# An Antibody Interface with Replication Factor A Protein 3

An aspartate, set in a short loop beside a largely nonpolar helix face, marked the site studied here on replication factor A protein 3 from Dothideomycetidae. The binder was an antibody Fv.

Target sequence: MSEATPRITAPYLEQFSHRTVRILGKVRQIRGEMATIEAGGKIDLHLNKDCHLQNNHAFEFIGKVQQDLSVRVLASTDLGPEGSIDFNAIEAVVDATHRYHEIFYAKDE

Starting design: VH: EVQLVQSGAEVKKPGSSVKVSCKASGGIFGIYRISWVRQAPGQGLEWMGGIIPLPDSTNYAQKFQGRVTITADESTSTAYMELSSLRSEDTAVYYCARSDVLDLLNLNGLDSWGQGTLVTVSS VL: NFMLTQPHSVSESPGKTVTISCTRSSGSIGDAFVYWYQQRPGSAPTTVIYRYDKRPSGVPDRFSGSIDSSSNSASLTISGLKTEDEADYYCQSYDSSLSTFVFGGGTKLTVL

Every structure was predicted, and every outcome came from comparing computed interfaces rather than from measurement. H: and L: denote the binder's heavy and light chains, each numbered sequentially; unprefixed residues belong to the target.

Initially, the aspartate, Asp86, formed a salt bridge with H:Arg33 and a hydrogen bond with L:Tyr94. Hydrophobic heavy-chain residues covered the helix from Ala89 to Tyr100, while the light chain met Gly83 and Ser84. Each step modified the working design, the best so far, and replacements were kept only where stated.

## The helix face

The first step combined H:Leu54→Ile, H:Val101→Phe and H:Leu107→Pro, and was predicted to be neutral. In CDR-H3, phenylalanine met Ala89, Ile90 and Val93 as valine had, while proline only grazed Ile85. In CDR-H2, position 54 lost Tyr100. New contacts from H:Pro55 and H:Leu102 may have offset the losses.

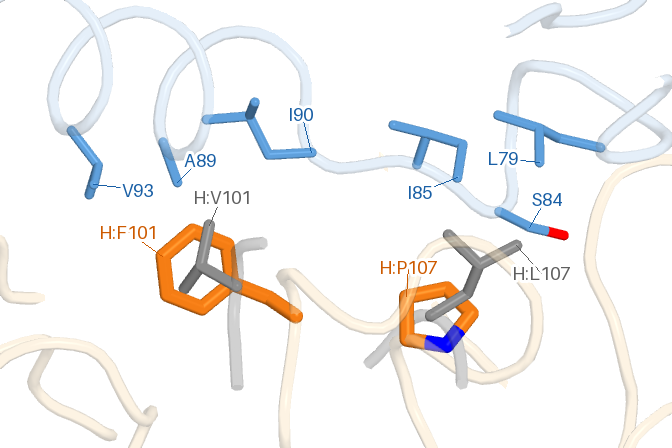
H:Val101→Phe and H:Leu107→Pro near Ile85, Ala89, Ile90 and Val93, with old side chains gray, new ones orange and target residues blue. In every panel, a dashed line is a polar contact in that particular model; some don't hold up in repeat predictions, and the text doesn't count them.

With H:Pro55→Phe, the modelled interaction got far weaker. Proline had rested against Ala92 and Ala96, whereas the variant could not be placed reliably on the target. These small alanines probably let CDR-H2 approach too closely to accommodate a phenyl ring.

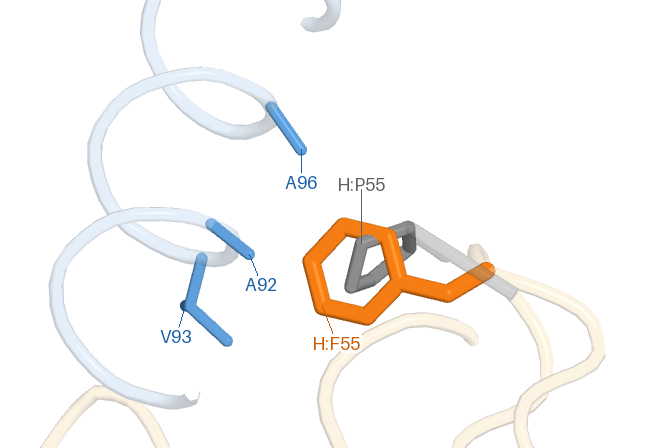
H:Pro55→Phe beside Ala92, Val93 and Ala96.

## Around Ser84 and Asp86

L:Phe33→Arg, in CDR-L1, was predicted to boost binding and entered the working design. Phenylalanine had lain against Ser84 and bonded to it through its backbone; arginine instead hydrogen-bonded to the backbone of Leu79. A long donor apparently suited this stretch of main chain, even though H:Asn108 lost its bond to Ser84.

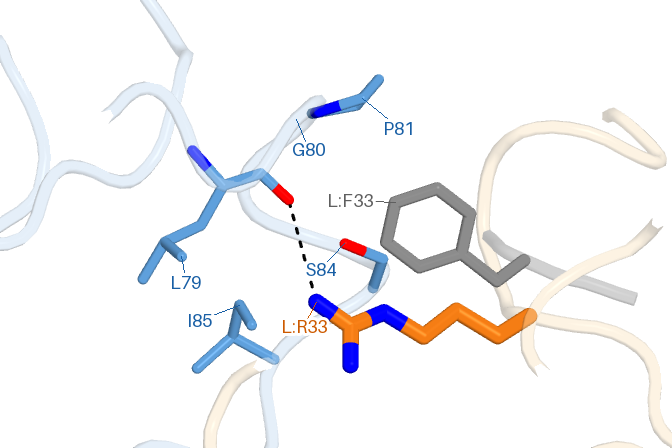
L:Phe33→Arg near Leu79, Pro81 and Ser84.

Together, H:Val101→Ile, L:Asp31→Gln and L:Tyr94→His were predicted to be advantageous, and all were carried forward. Isoleucine retained Ala89 and Val93 but lost Ile90. Glutamine kept a backbone bond with Ser84 and added contact with Pro81. Histidine touched Ser84 instead of Asp86, which gained a hydrogen bond from L:Ser99. No single replacement could be credited.

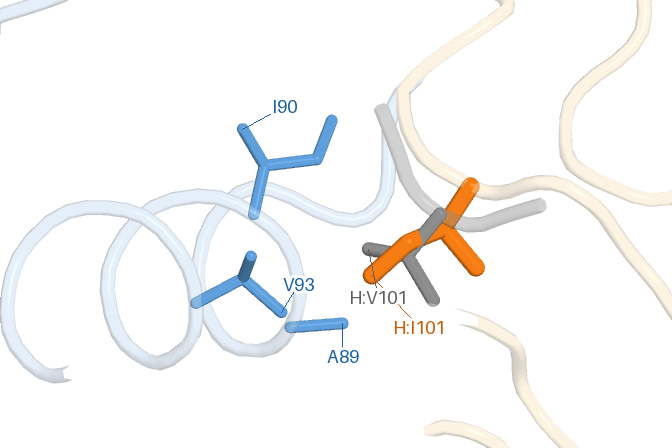
H:Val101→Ile facing Ala89, Ile90 and Val93.

The next step, H:Leu107→Lys with L:Arg33→Val and L:Ser96→Ala, was predicted to diminish binding. Lysine preserved leucine's contacts with Ile85 and Ile90, but valine and alanine gave up hydrogen bonds to the backbones of Leu79 and Gly83, respectively. Either those losses or a charge beside nonpolar residues could have been responsible.

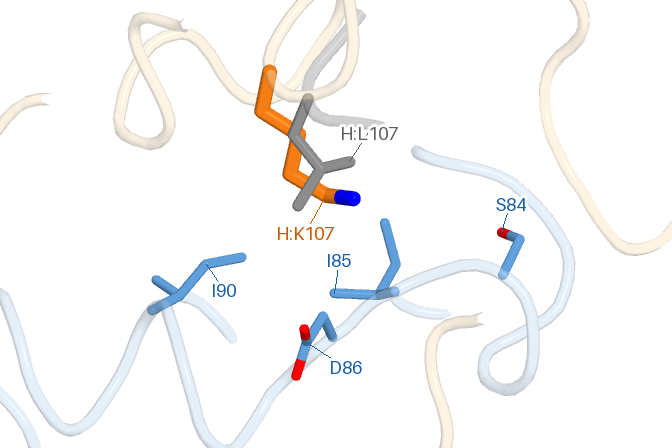
H:Leu107→Lys beside Ile85, Asp86 and Ile90.

L:Gln31→Leu was predicted to be harmless, though no improvement. Both residues leaned on Pro81 and shared a backbone-to-backbone bond with Ser84, so the glutamine amide seemed dispensable.

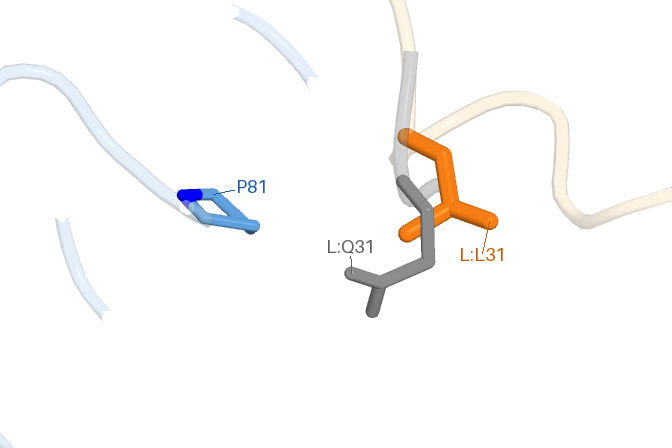
L:Gln31→Leu next to Pro81.

## The strand surface and the helix near Tyr100

After H:Leu104→Met in CDR-H3, the modelled interaction stayed about as strong. Methionine kept Leu79 and Ile90 and exchanged Glu60 for Leu24. A flexible hydrophobic side chain of similar size appeared to serve equally well where strands met helix.

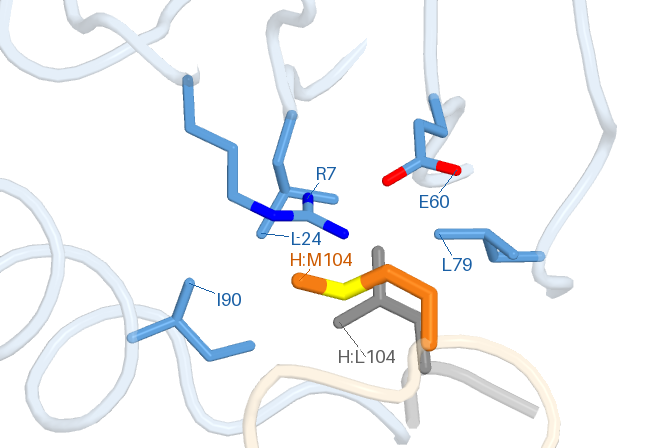
H:Leu104→Met among Leu24, Glu60, Leu79 and Ile90.

Combining H:Leu54→Tyr, L:Gln31→Tyr and L:Ser96→Ala was predicted to be severely damaging. H:Tyr54 kept Ala96 but traded Thr97 and Tyr100 for Asp95 and Arg99, and the light-chain replacements lost bonds to the Ser84 and Gly83 backbones. H:Pro55 also left Val93 and Ala96, while other heavy-chain residues reached Tyr100, suggesting that the binder had shifted.

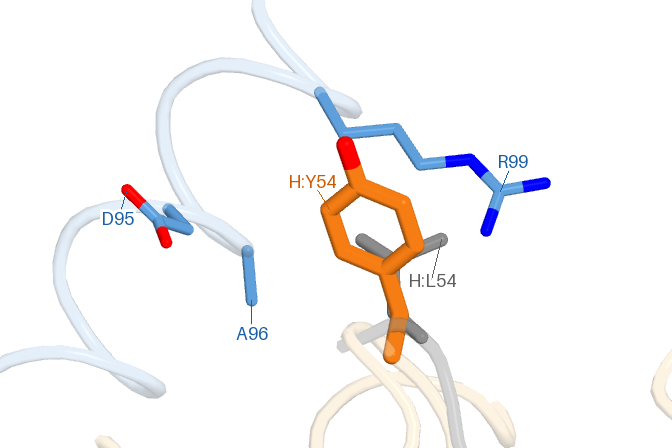
H:Leu54→Tyr near Asp95, Ala96 and Arg99, with the old binder laid onto the new pose.

H:Leu54→Lys, L:Gly30→Thr and L:His94→Tyr made the modelled interaction much weaker. Lysine retained Ala96 and Tyr100 and reached Ile103 instead of Thr97. Threonine, like glycine, only brushed Pro81, and tyrosine restored its earlier bond to Asp86. Charge on a nonpolar patch was a plausible cause, although this step did not isolate it.

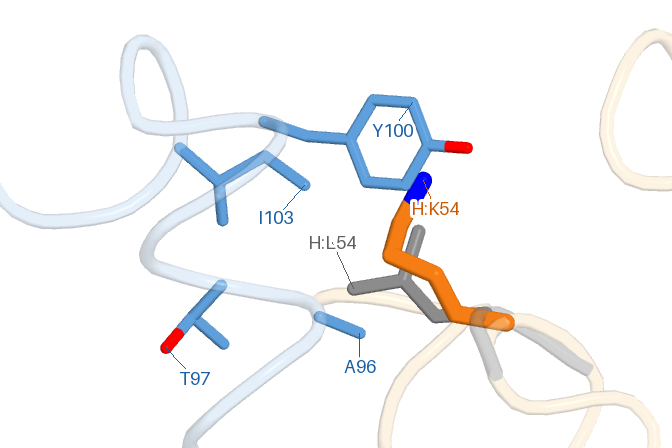
H:Leu54→Lys beside Ala96, Thr97, Tyr100 and Ile103.

In CDR-H1, H:Ile31→Leu was predicted to be neutral. The side chain moved from Val93 to Phe104, apparently exchanging one hydrophobic contact for a comparable one.

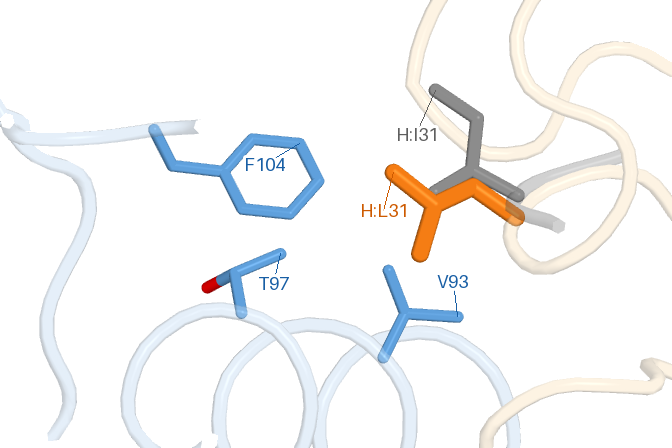
H:Ile31→Leu near Val93, Thr97 and Phe104.

A step joining H:Leu104→Asp, L:Ser96→Asn and L:Ser99→Asp was predicted to be highly deleterious, and yielded no dependable arrangement of the complex. Leucine had touched Glu60, Leu79 and Ile90, and the serines had bonded to Gly83 and Asp86. The new carboxylates may have been repelled by Glu60 and Asp86, but the individual effects remained unresolved.

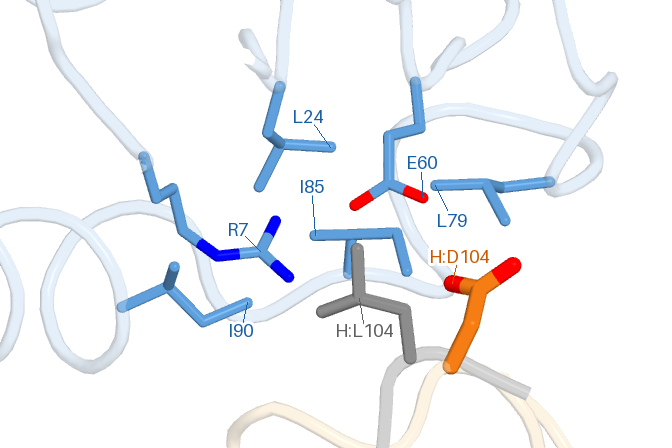
H:Leu104→Asp near Glu60, Leu79 and Ile90, with the variant laid onto the earlier design's pose.

## The CDR-L1 and CDR-H2 flanks

L:Arg33→Gly was predicted to be tolerated, with little net change. Glycine could not reach the Leu79 backbone, but L:Arg51 took over that hydrogen bond and also bonded to Ser84. This substitute donor probably explained why so large a side chain could be spared.

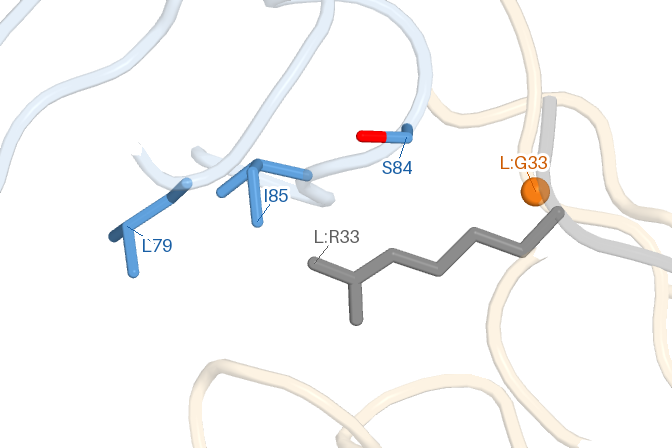
L:Arg33→Gly near Leu79, Ser84 and Ile85.

Made alone, H:Leu54→Ile was predicted to be harmful. Isoleucine kept Ala96 and Tyr100 and swapped Thr97 for Phe104, which did not clearly explain the decline. Branching nearer the backbone may have fitted less well, a cost perhaps masked by the different surrounding residues in the first step.

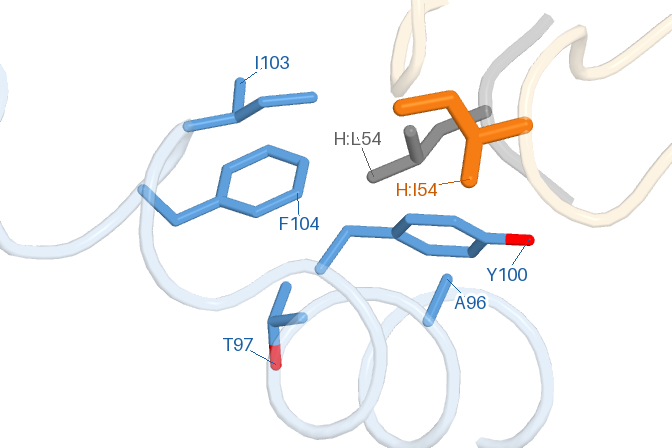
H:Leu54→Ile beside Ala96, Thr97, Tyr100 and Phe104.

The modelled interaction was essentially unchanged by L:Ala32→Thr. Alanine had only skimmed Ser84, and threonine remained similarly peripheral beside Gly83 and Ser84.

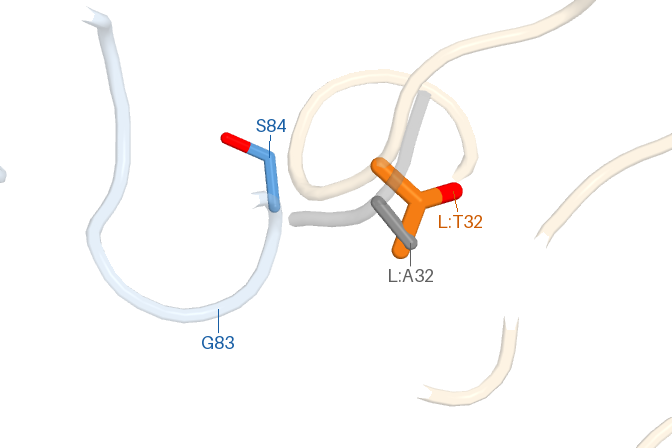
L:Ala32→Thr next to Gly83 and Ser84.

## CDR-H3 and the CDR-H1 rim

H:Leu107→His was predicted to be beneficial and joined the working design. Histidine preserved the contacts with Ile85 and Ile90 while adding a hydrogen bond to the Asp86 backbone. Its ring, able both to pack and to bond, seemed suited to this boundary between nonpolar side chains and polar main chain. Elsewhere, the L:Ser97 backbone gained a bond to Asn88, and L:Gln31 lost its bond with Ser84.

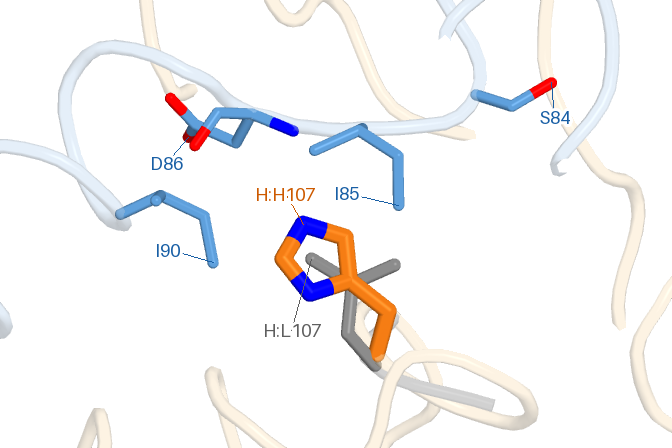
H:Leu107→His among Ser84, Ile85, Asp86 and Ile90.

For H:Leu102→Gln, the prediction was neutral. Glutamine stayed against Val93 and hydrogen-bonded to Arg7, but H:His107 lost Ile90 and L:Ser97 lost Asn88. Gains and losses may have cancelled.

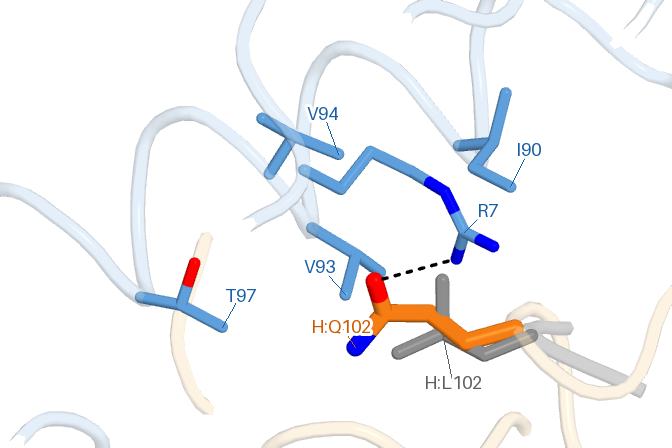
H:Leu102→Gln near Arg7, Ile90 and Val93.

H:Ile28→Val left predicted binding about the same. Neither side chain made lasting contact with the target from this CDR-H1 position.

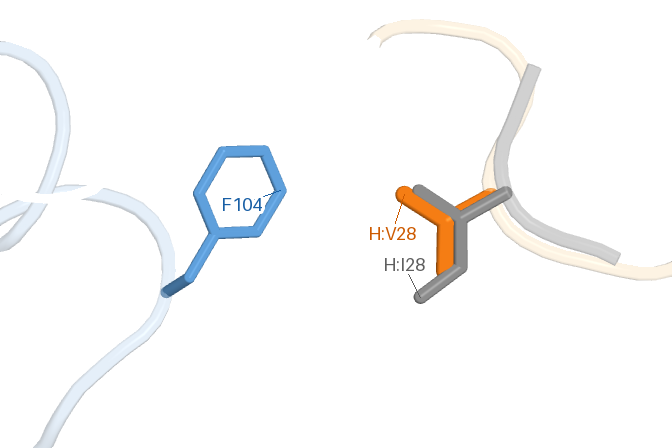
H:Ile28→Val with the target's Phe104.

## What the target favored

The best design carried H:Val101→Ile, H:Leu107→His, L:Asp31→Gln, L:Phe33→Arg and L:Tyr94→His. Its modelled interaction was far stronger than that of the starting design, and its interface was predicted with confidence.

Final design: VH: EVQLVQSGAEVKKPGSSVKVSCKASGGIFGIYRISWVRQAPGQGLEWMGGIIPLPDSTNYAQKFQGRVTITADESTSTAYMELSSLRSEDTAVYYCARSDILDLLNHNGLDSWGQGTLVTVSS VL: NFMLTQPHSVSESPGKTVTISCTRSSGSIGQARVYWYQQRPGSAPTTVIYRYDKRPSGVPDRFSGSIDSSSNSASLTISGLKTEDEADYYCQSHDSSLSTFVFGGGTKLTVL

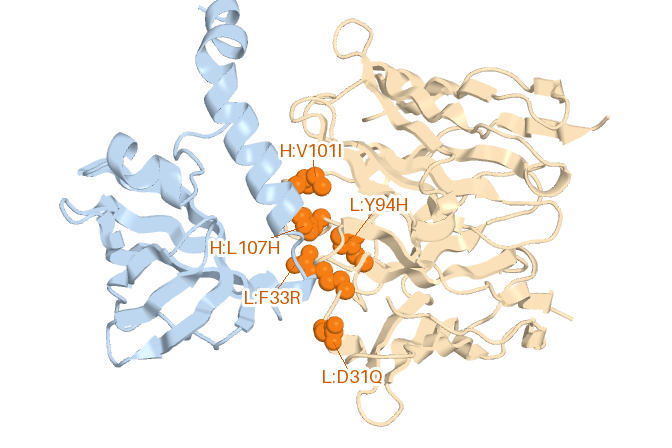
The whole final complex, with the target pale blue, the binder pale orange and side chains that differ from the start as orange spheres.

Along the helix, the predictions favored closely fitted nonpolar side chains: leucine at H:54 against Ala96 and Tyr100, compact proline at H:55, and a hydrophobic residue at H:101. Toward the strands, H:104 accepted leucine or methionine.

Around Asp86, they favored polar partners, namely H:Arg33, L:His94 and L:Ser99, with histidine at H:107 combining packing and backbone recognition. They also favored hydrogen bonds to the nearby target backbone, from a light-chain arginine to Leu79 and, less certainly, from L:Ser96 to Gly83.

The predictions argued against phenylalanine at H:55 and isoleucine as a lone replacement at H:54. On the weaker evidence of combined replacements, they also disfavored tyrosine or lysine at H:54, loss of the L:Ser96 hydroxyl, and acidic residues facing Glu60 or Asp86.